A tyrosine on one of the target's helices marked the centre of this site, with a greasy patch of phenylalanine and methionine to one side, leucines to the other and several aspartates close by. The target was DNA polymerase III subunit beta from Gammaproteobacteria, possibly a single domain of it, and the binder was a 69-residue minibinder.

Target sequence: MSKQSTTQATSLFIKEVKREFSIQRVLMFGSRVRGDEHGESDIDLAVLMEEASGDFFSLKMKLDDIAYDILLETGMRIQALPIWQNEWQQPERYSNPYLIKNIQREGVAL

Starting binder: EESFLQKMGKELKEAGKSKEEIFEALREAVKPEKKSVIKQISPGGEQTPELLKQYNKLQDQFYEAVKEL

The two are predicted to dock like this:
């Protein structure tokens, strides 16, 4: 049994997400982008949806279920955050606007 | 404090279940708990800090239980 790299885990996750959902892009953020990650750090992924809005936790549960498959296959923990176009275009509409603005500034498109 | 998921994982391990079997049991056990939290607080699926905190607590309990496998 071999360990998977961050790139392999994120590629698998994105492939599965694109099979089920219409997404604009996926951005990596958090400690792994800032360069202060640890070997066991979570992979933080922002999933930017094509739709203007939707049911956040319904989508979050589905994304987390895909992340569980990736955890089983690779050992890598993905923390997925769905973001809708309304929140992306107008971060002040989000409960944590600072988080959206940080992802816009520092996020790495995958 | 030991979560219900950690307790379930230990019981299934002592019953001789494989890691994959235990993983699947834990993921199925956490789903109705997540749905219950969401249904009670956010019928429209809106994210709030309080609801996200409760959801994330269940998520963390899952990951802690899986780490023990």
């Amino acid at each position: 049994m071999s360990k998977q790299s961050t790139t392999q885990a994120t590629s698998l996750f994105i492939k599965e997400v694109k099979r089920e959902f219409s997404i604009q892009r996926v951005l990596m953020f958090g400690s792994r982008v800032r360069g202060d990650e640890h070997g066991e750090s979570d992979i933080d992924l922002a999933v930017l949806m094509e739709e203007a809005s939707g049911d956040f936790f319904s989508l979050k549960m589905k994304l987390d279920d895909i992340a569980y498959d990736i955890l089983l296959e690779t050992g890598m923990r993905i923390q997925a955050l769905p973001i809708w176009q309304n929140e992306w275009q107008q971060p002040e509409r989000y409960s944590n606007p600072y988080l959206i603005k940080n992802i816009q500034r520092e996020g790495v498109a995958l | 404090e030991e979560s219900f998921l950690q307790k379930m994982g230990k019981e299934l391990k002592e019953a001789g279940k494989s890691k994959e079997e235990i993983f699947e049991a834990l993921r199925e056990a956490v789903k109705p708990e997540k749905k219950s939290v969401i249904k009670q607080i956010s019928p429209g699926g809106e994210q709030t800090p309080e609801l996200l905190k409760q959801y994330n607590k269940l998520q963390d309990q899952f990951y802690e239980a899986v780490k023990e496998l």

All structures and changes in binding described here came from computation, not experiment.

The binder's second and third helices closed around that tyrosine, the target's Tyr68, touching it with Phe23, Arg27, Lys34, Gln59, Phe62 and Tyr63. The loop between them reached the target's Phe56 and Phe57. Each variant was built on the current lead, initially the starting binder, and compared with it.

Once F62V was introduced, the binder became a far weaker predicted binder. Its Phe62, on the third helix, had rested against the target's Tyr68, and with valine no reliable complex could be modelled. The short side chain probably could not replace the ring's broad surface.

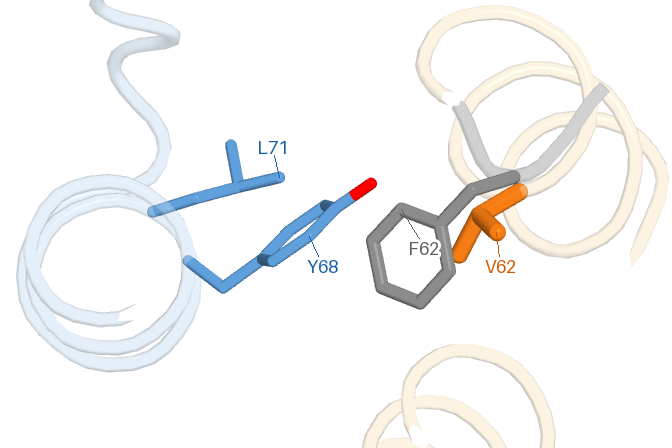
F62V near the target's Tyr68 and Leu71, with the old side chain gray, the new one orange and target residues blue. Each close-up shows one of several predicted models, with close polar atoms joined by dashes; some don't hold up in repeat predictions, and the text doesn't count them.

The F23Y/L52D variant lost predicted affinity. On the binder's second helix, Phe23 had covered the target's Tyr68, Leu71 and Leu72, whereas tyrosine kept only Leu72. On the third, aspartate merely grazed the target's Phe57, where Leu52 had packed. Both edits brought polar groups to greasy surfaces, and either could have been responsible.

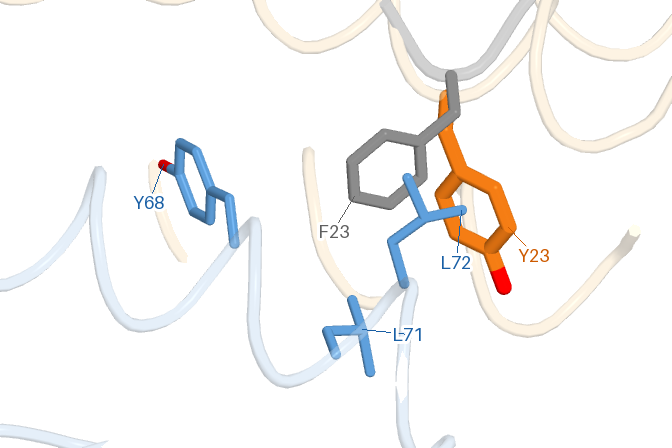
F23Y beside the target's Tyr68, Leu71 and Leu72.

Following K35F/Y63D, predicted binding was sharply reduced, and no dependable pose emerged. The binder's Lys35 had lain against the target's Met61, and its Tyr63 against Tyr68, Leu71 and Arg77. Swapping that ring for a small charged group plausibly cost packing, though the phenylalanine may also have interfered.

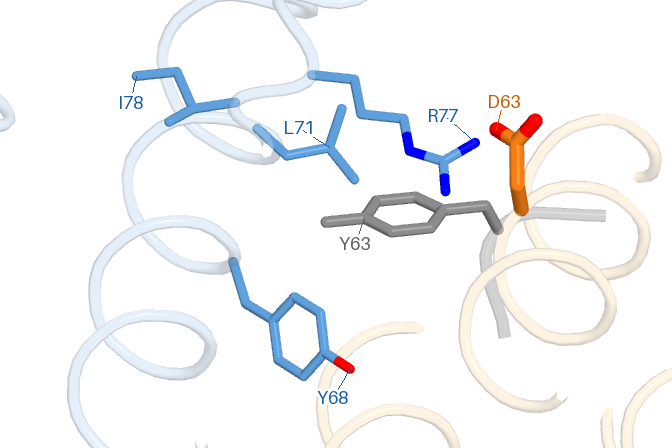
Y63D laid onto the earlier design's pose, by the target's Tyr68, Leu71, Arg77 and Ile78.

The expected effect of G45R/Q59R on affinity was detrimental. The binder's loop residue Gly45 had formed a backbone hydrogen bond with the target's Phe56, while its Gln59 had hydrogen-bonded to the target's Asp64 and Tyr68. Neither arginine kept those bonds. Glycine permits unusual backbone shapes, and glutamine can both donate and accept hydrogen bonds, so each may have been hard to replace.

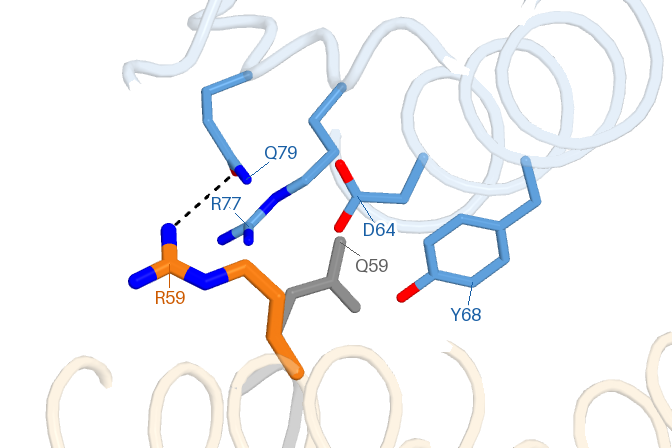
Q59R among the target's Asp64, Tyr68, Arg77 and Gln79.

As I read the prediction, Y55L/Q59W was a loss for binding. The binder's Tyr55 had spanned the target's Phe57, Lys60, Met61 and Asp64, hydrogen-bonding to the last, while leucine hardly reached the surface. Tryptophan found packing on the target's Tyr68, Leu71, Arg77 and Gln79, but Gln59's hydrogen bonds were gone and the binder shifted, loosening its hold on the target's Phe57 and Met61.

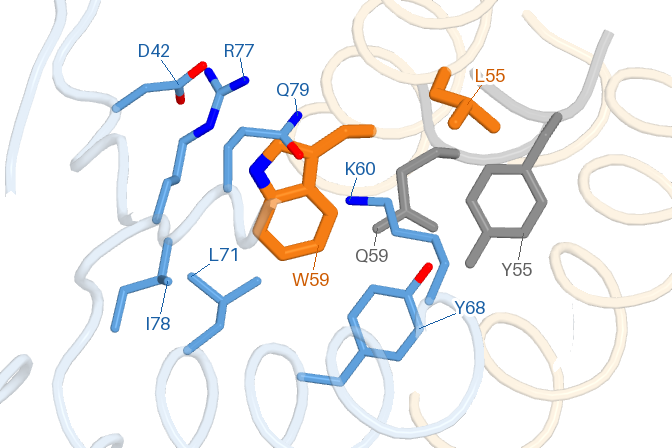
Q59W and Y55L with target residues including Lys60, Tyr68, Leu71, Arg77 and Gln79.

With R27K in place, the binder was predicted to bind more weakly. Its Arg27, on the second helix, had formed salt bridges with the target's Asp65 and Asp69, hydrogen-bonded to the Asp65 backbone and leaned on Tyr68. Lysine retained Asp69 and Tyr68 but missed Asp65. Arginine's wide, flat head can engage several partners at once, which probably explained why equal charge was not enough.

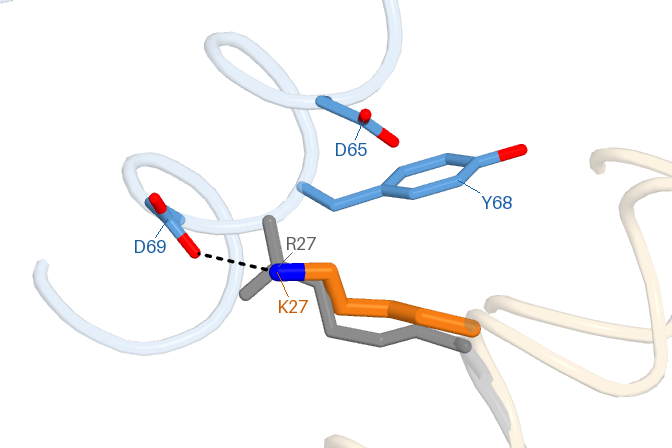
R27K beside the target's Asp65, Tyr68 and Asp69.

The F23I/E24K variant lost much of its modelled affinity. Isoleucine only brushed the target's Leu72, and the binder's Arg27 and Lys31 lost their salt bridges to the target's Asp65. The binder's Glu24 had scarcely touched the target and lysine made no lasting contact, so the missing ring was the likelier cause, though this was not isolated.

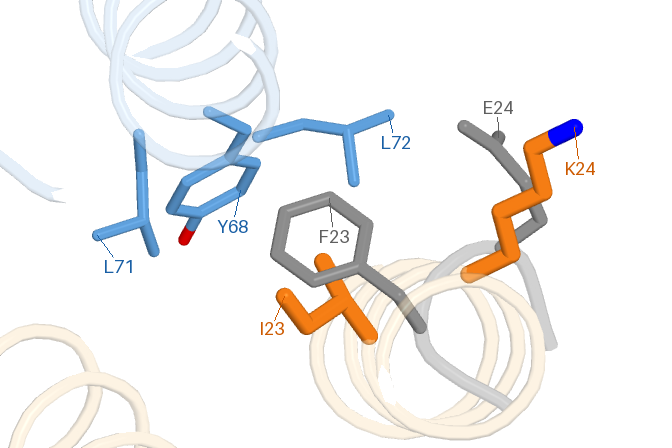
F23I and E24K near the target's Tyr68, Leu71 and Leu72.

After F23L/Y55F, computed binding was greatly reduced. Leucine held only the target's Leu72. Phenylalanine, lacking the hydroxyl that had bonded to the target's Asp64, packed only on Lys60, and the pose moved. The hydroxyl may have helped position the binder, but the two edits shared the result.

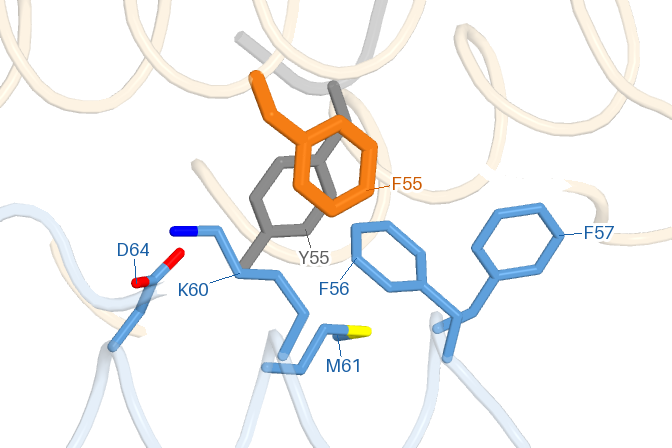
Y55F with the target's Phe56, Phe57, Lys60, Met61 and Asp64.

The predicted effect of R27E was severely detrimental, with no credible pose. A negative charge now stood where the binder's arginine had bridged the target's Asp65 and Asp69, presumably turning attraction into repulsion. None of the edits so far was kept.

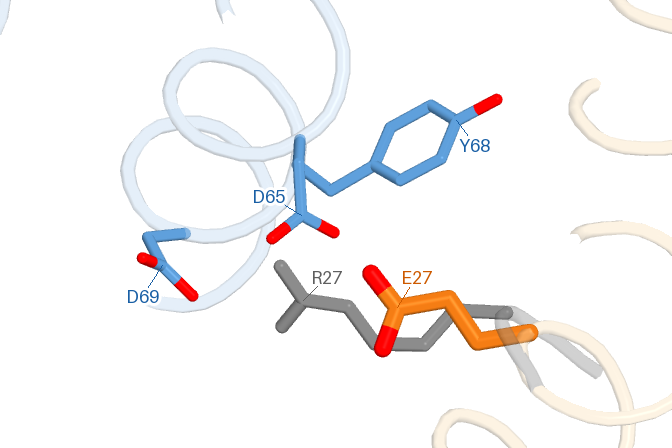
R27E laid onto the earlier design's pose, by the target's Asp65, Tyr68 and Asp69.

Going by the model, I count K34L/Q47R as a gain for binding. Leucine on the binder's second helix gave up Lys34's hydrogen bond to the target's Tyr68 but kept packing on Met61, a natural partner for a nonpolar side chain. In the loop, arginine stayed against the target's Phe56, left Phe57 and added a salt bridge to Glu87. The binder's Val30 also settled onto the target's Tyr68. Neither edit could be credited alone, and both passed into the current lead.

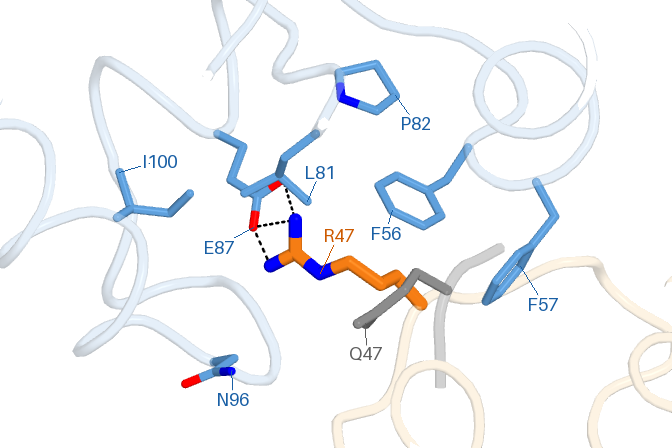
Q47R among target residues including Phe56, Phe57, Glu87 and Asn96.

Once F23Y/Y63N was introduced, the binder became much weaker in the prediction and had no trustworthy pose. In the current lead, Phe23 had packed on the target's Tyr68 and Leu72, and Tyr63 on Tyr68, Leu71 and Arg77. An added hydroxyl and a small amide probably suited this largely greasy surface poorly.

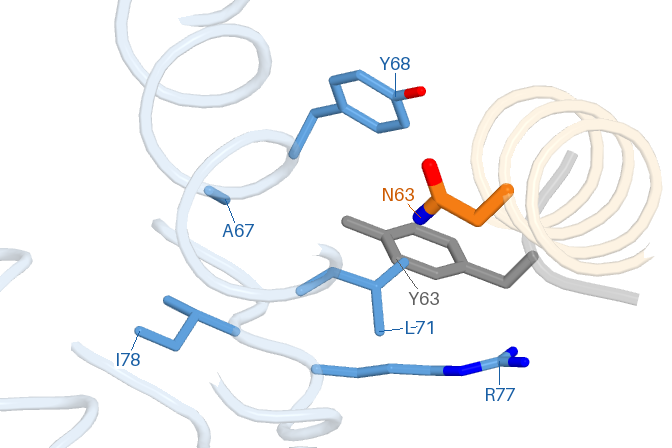
Y63N near the target's Ala67, Tyr68, Leu71, Arg77 and Ile78.

The Q54K variant roughly kept its predicted affinity. Neither glutamine nor lysine at this position on the binder's third helix made steady contact with the target, so the new charge had no evident partner. The edit was not adopted.

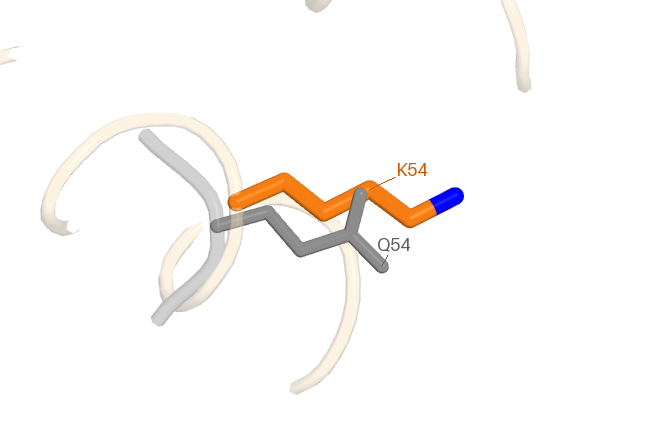
Q54K, with no target residue close enough to be drawn.

Following F23L alone, modelled binding was reduced. Leucine still touched the target's Leu72 but lost Tyr68, as had tyrosine and isoleucine in the earlier modelled poses. Greasiness alone seemed insufficient, and the site appeared to prefer a flat ring without a polar tip.

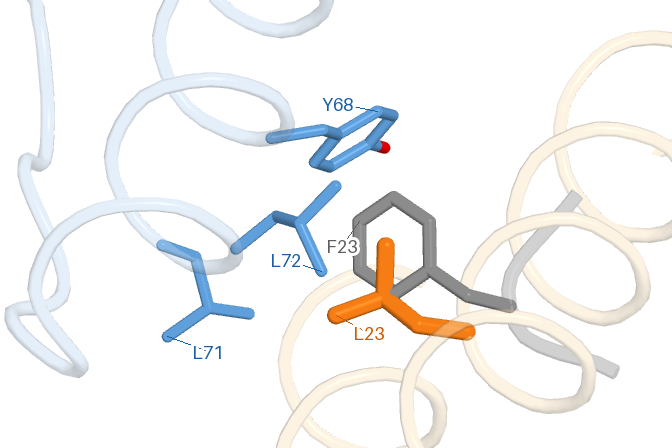
F23L beside the target's Tyr68, Leu71 and Leu72.

The expected effect of Y63R was strongly detrimental. Arginine gained a salt bridge to the target's Asp42, but abandoned Tyr68 and Leu71 and lay against the like-charged Arg77. The new ion pair apparently could not pay for the lost aromatic packing and the probable repulsion.

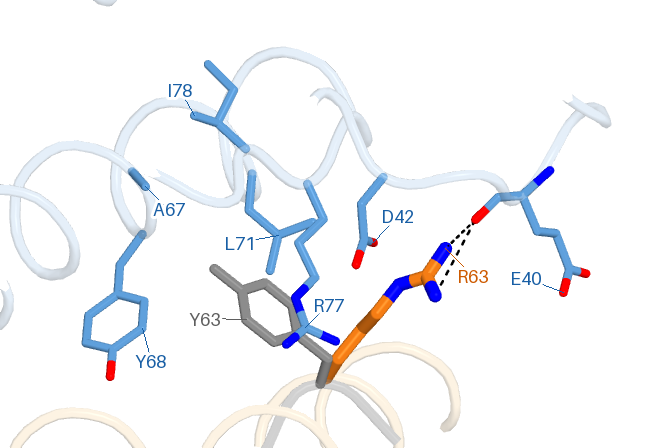
Y63R among target residues including Asp42, Tyr68, Leu71 and Arg77.

To my eye, the prediction made P32K a gain for binding. Neither residue touched the target steadily, so direct contacts did not explain it. Proline lacks the backbone NH that helices use for hydrogen bonding, and removing it may have let the binder's second helix sit better. Elsewhere, the binder's Lys31, Arg47 and Tyr55 picked up packing on the target's Asp65, Phe57 and Asp64 respectively, while some other contacts faded. P32K joined the current lead.

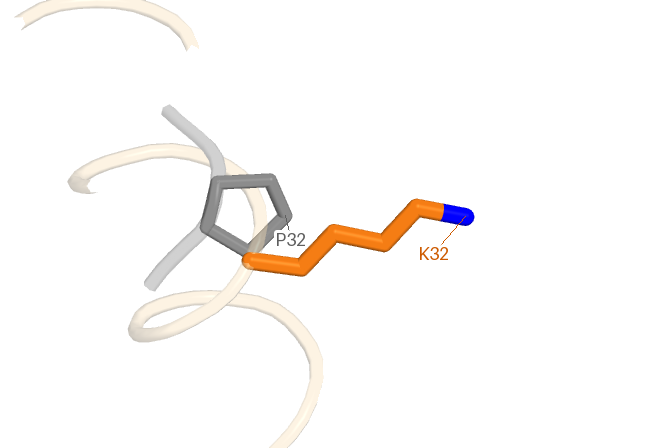
P32K, with no target residue near enough to be shown.

With R27S introduced, the binder became a weaker predicted binder. Short and uncharged, serine lost arginine's bonds to the target's Asp65 and Asp69 and only skimmed Tyr68.

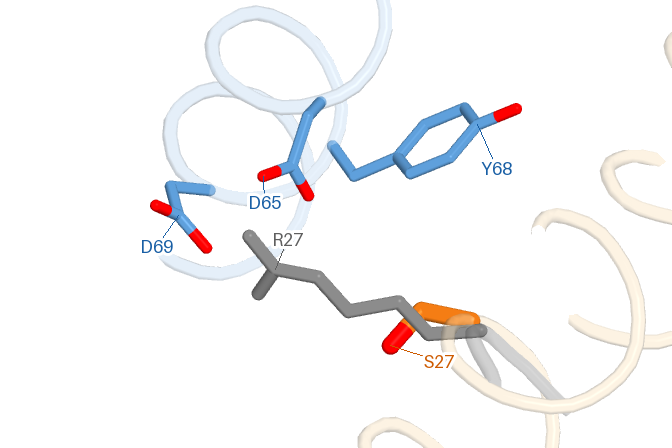
R27S near the target's Asp65, Tyr68 and Asp69.

The R27L variant lost computed affinity. Leucine preserved the packing on the target's Tyr68 but offered nothing to its aspartates. Together with the lysine, glutamate and serine variants, this suggested that the position needed arginine's charge and its spread of hydrogen bonds.

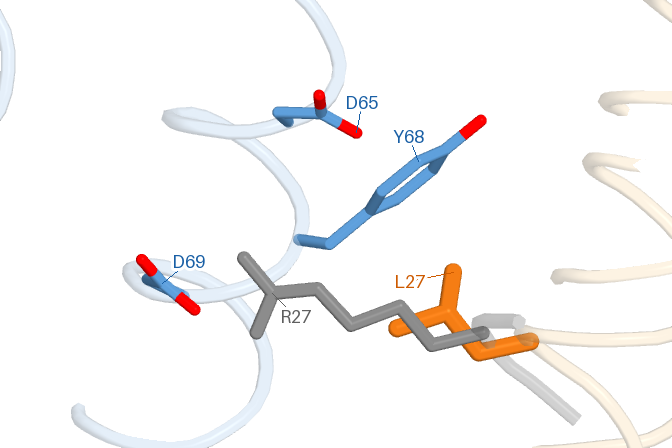
R27L beside the target's Asp65, Tyr68 and Asp69.

Following L52E, predicted binding was essentially unaltered. Glutamate packed on the target's Phe57 as leucine had, perhaps because its extra methylene gave it a reach that the earlier aspartate lacked. The binder's Leu52 was retained.

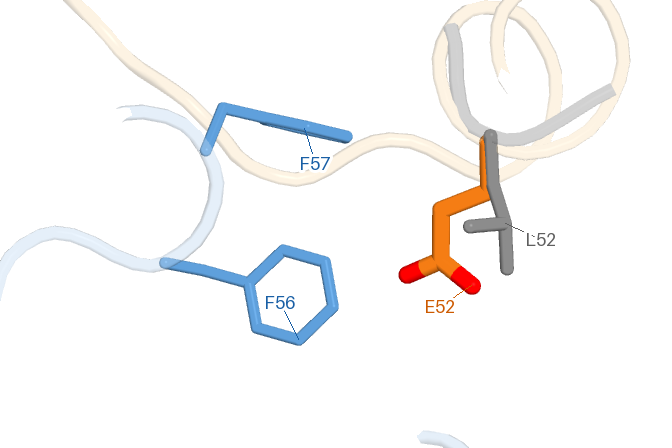
L52E near the target's Phe56 and Phe57.

The best design overall carried P32K/K34L/Q47R. It was predicted to bind far better than the starting binder, with a confidently modelled interface.

Final binder: EESFLQKMGKELKEAGKSKEEIFEALREAVKKELKSVIKQISPGGERTPELLKQYNKLQDQFYEAVKEL

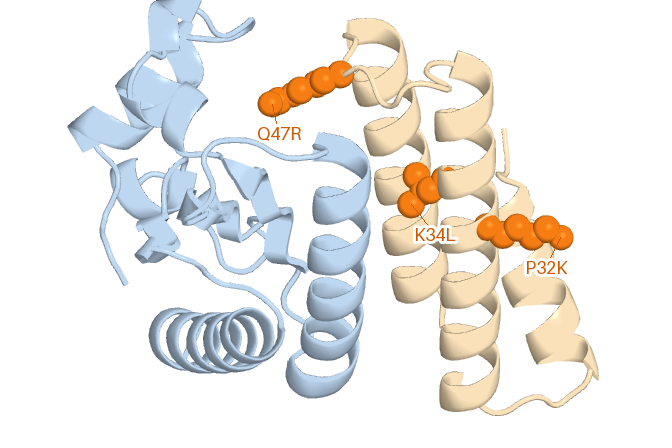
The whole final complex, with the target pale blue, the binder pale orange and side chains that differ from the start as orange spheres.

The predictions favored a binder that enclosed the target's Tyr68 and neighbouring leucines with aromatic rings: Phe23, Phe62 and Tyr63. They also favored arginine at binder position 27, bridging the target's Asp65 and Asp69. Less certainly, since these were tested only in paired edits, they supported keeping the binder's Gly45, along with Tyr55 and Gln59 for their hydrogen bonds to the target's Asp64.

The target's Phe57 and Met61 were covered by nonpolar surface from the binder's Leu34, Ile38, Leu51 and Tyr55. Leu34 was favored jointly with Arg47, which reached the target's Glu87, and lysine was preferred to proline at binder position 32. Positions 52 and 54 tolerated glutamate and lysine respectively. The changes to avoid, on these predictions, were shrinking the rings around the target's Tyr68, facing its aspartates with negative charge, and trading aromatic packing for a positive charge beside its Arg77.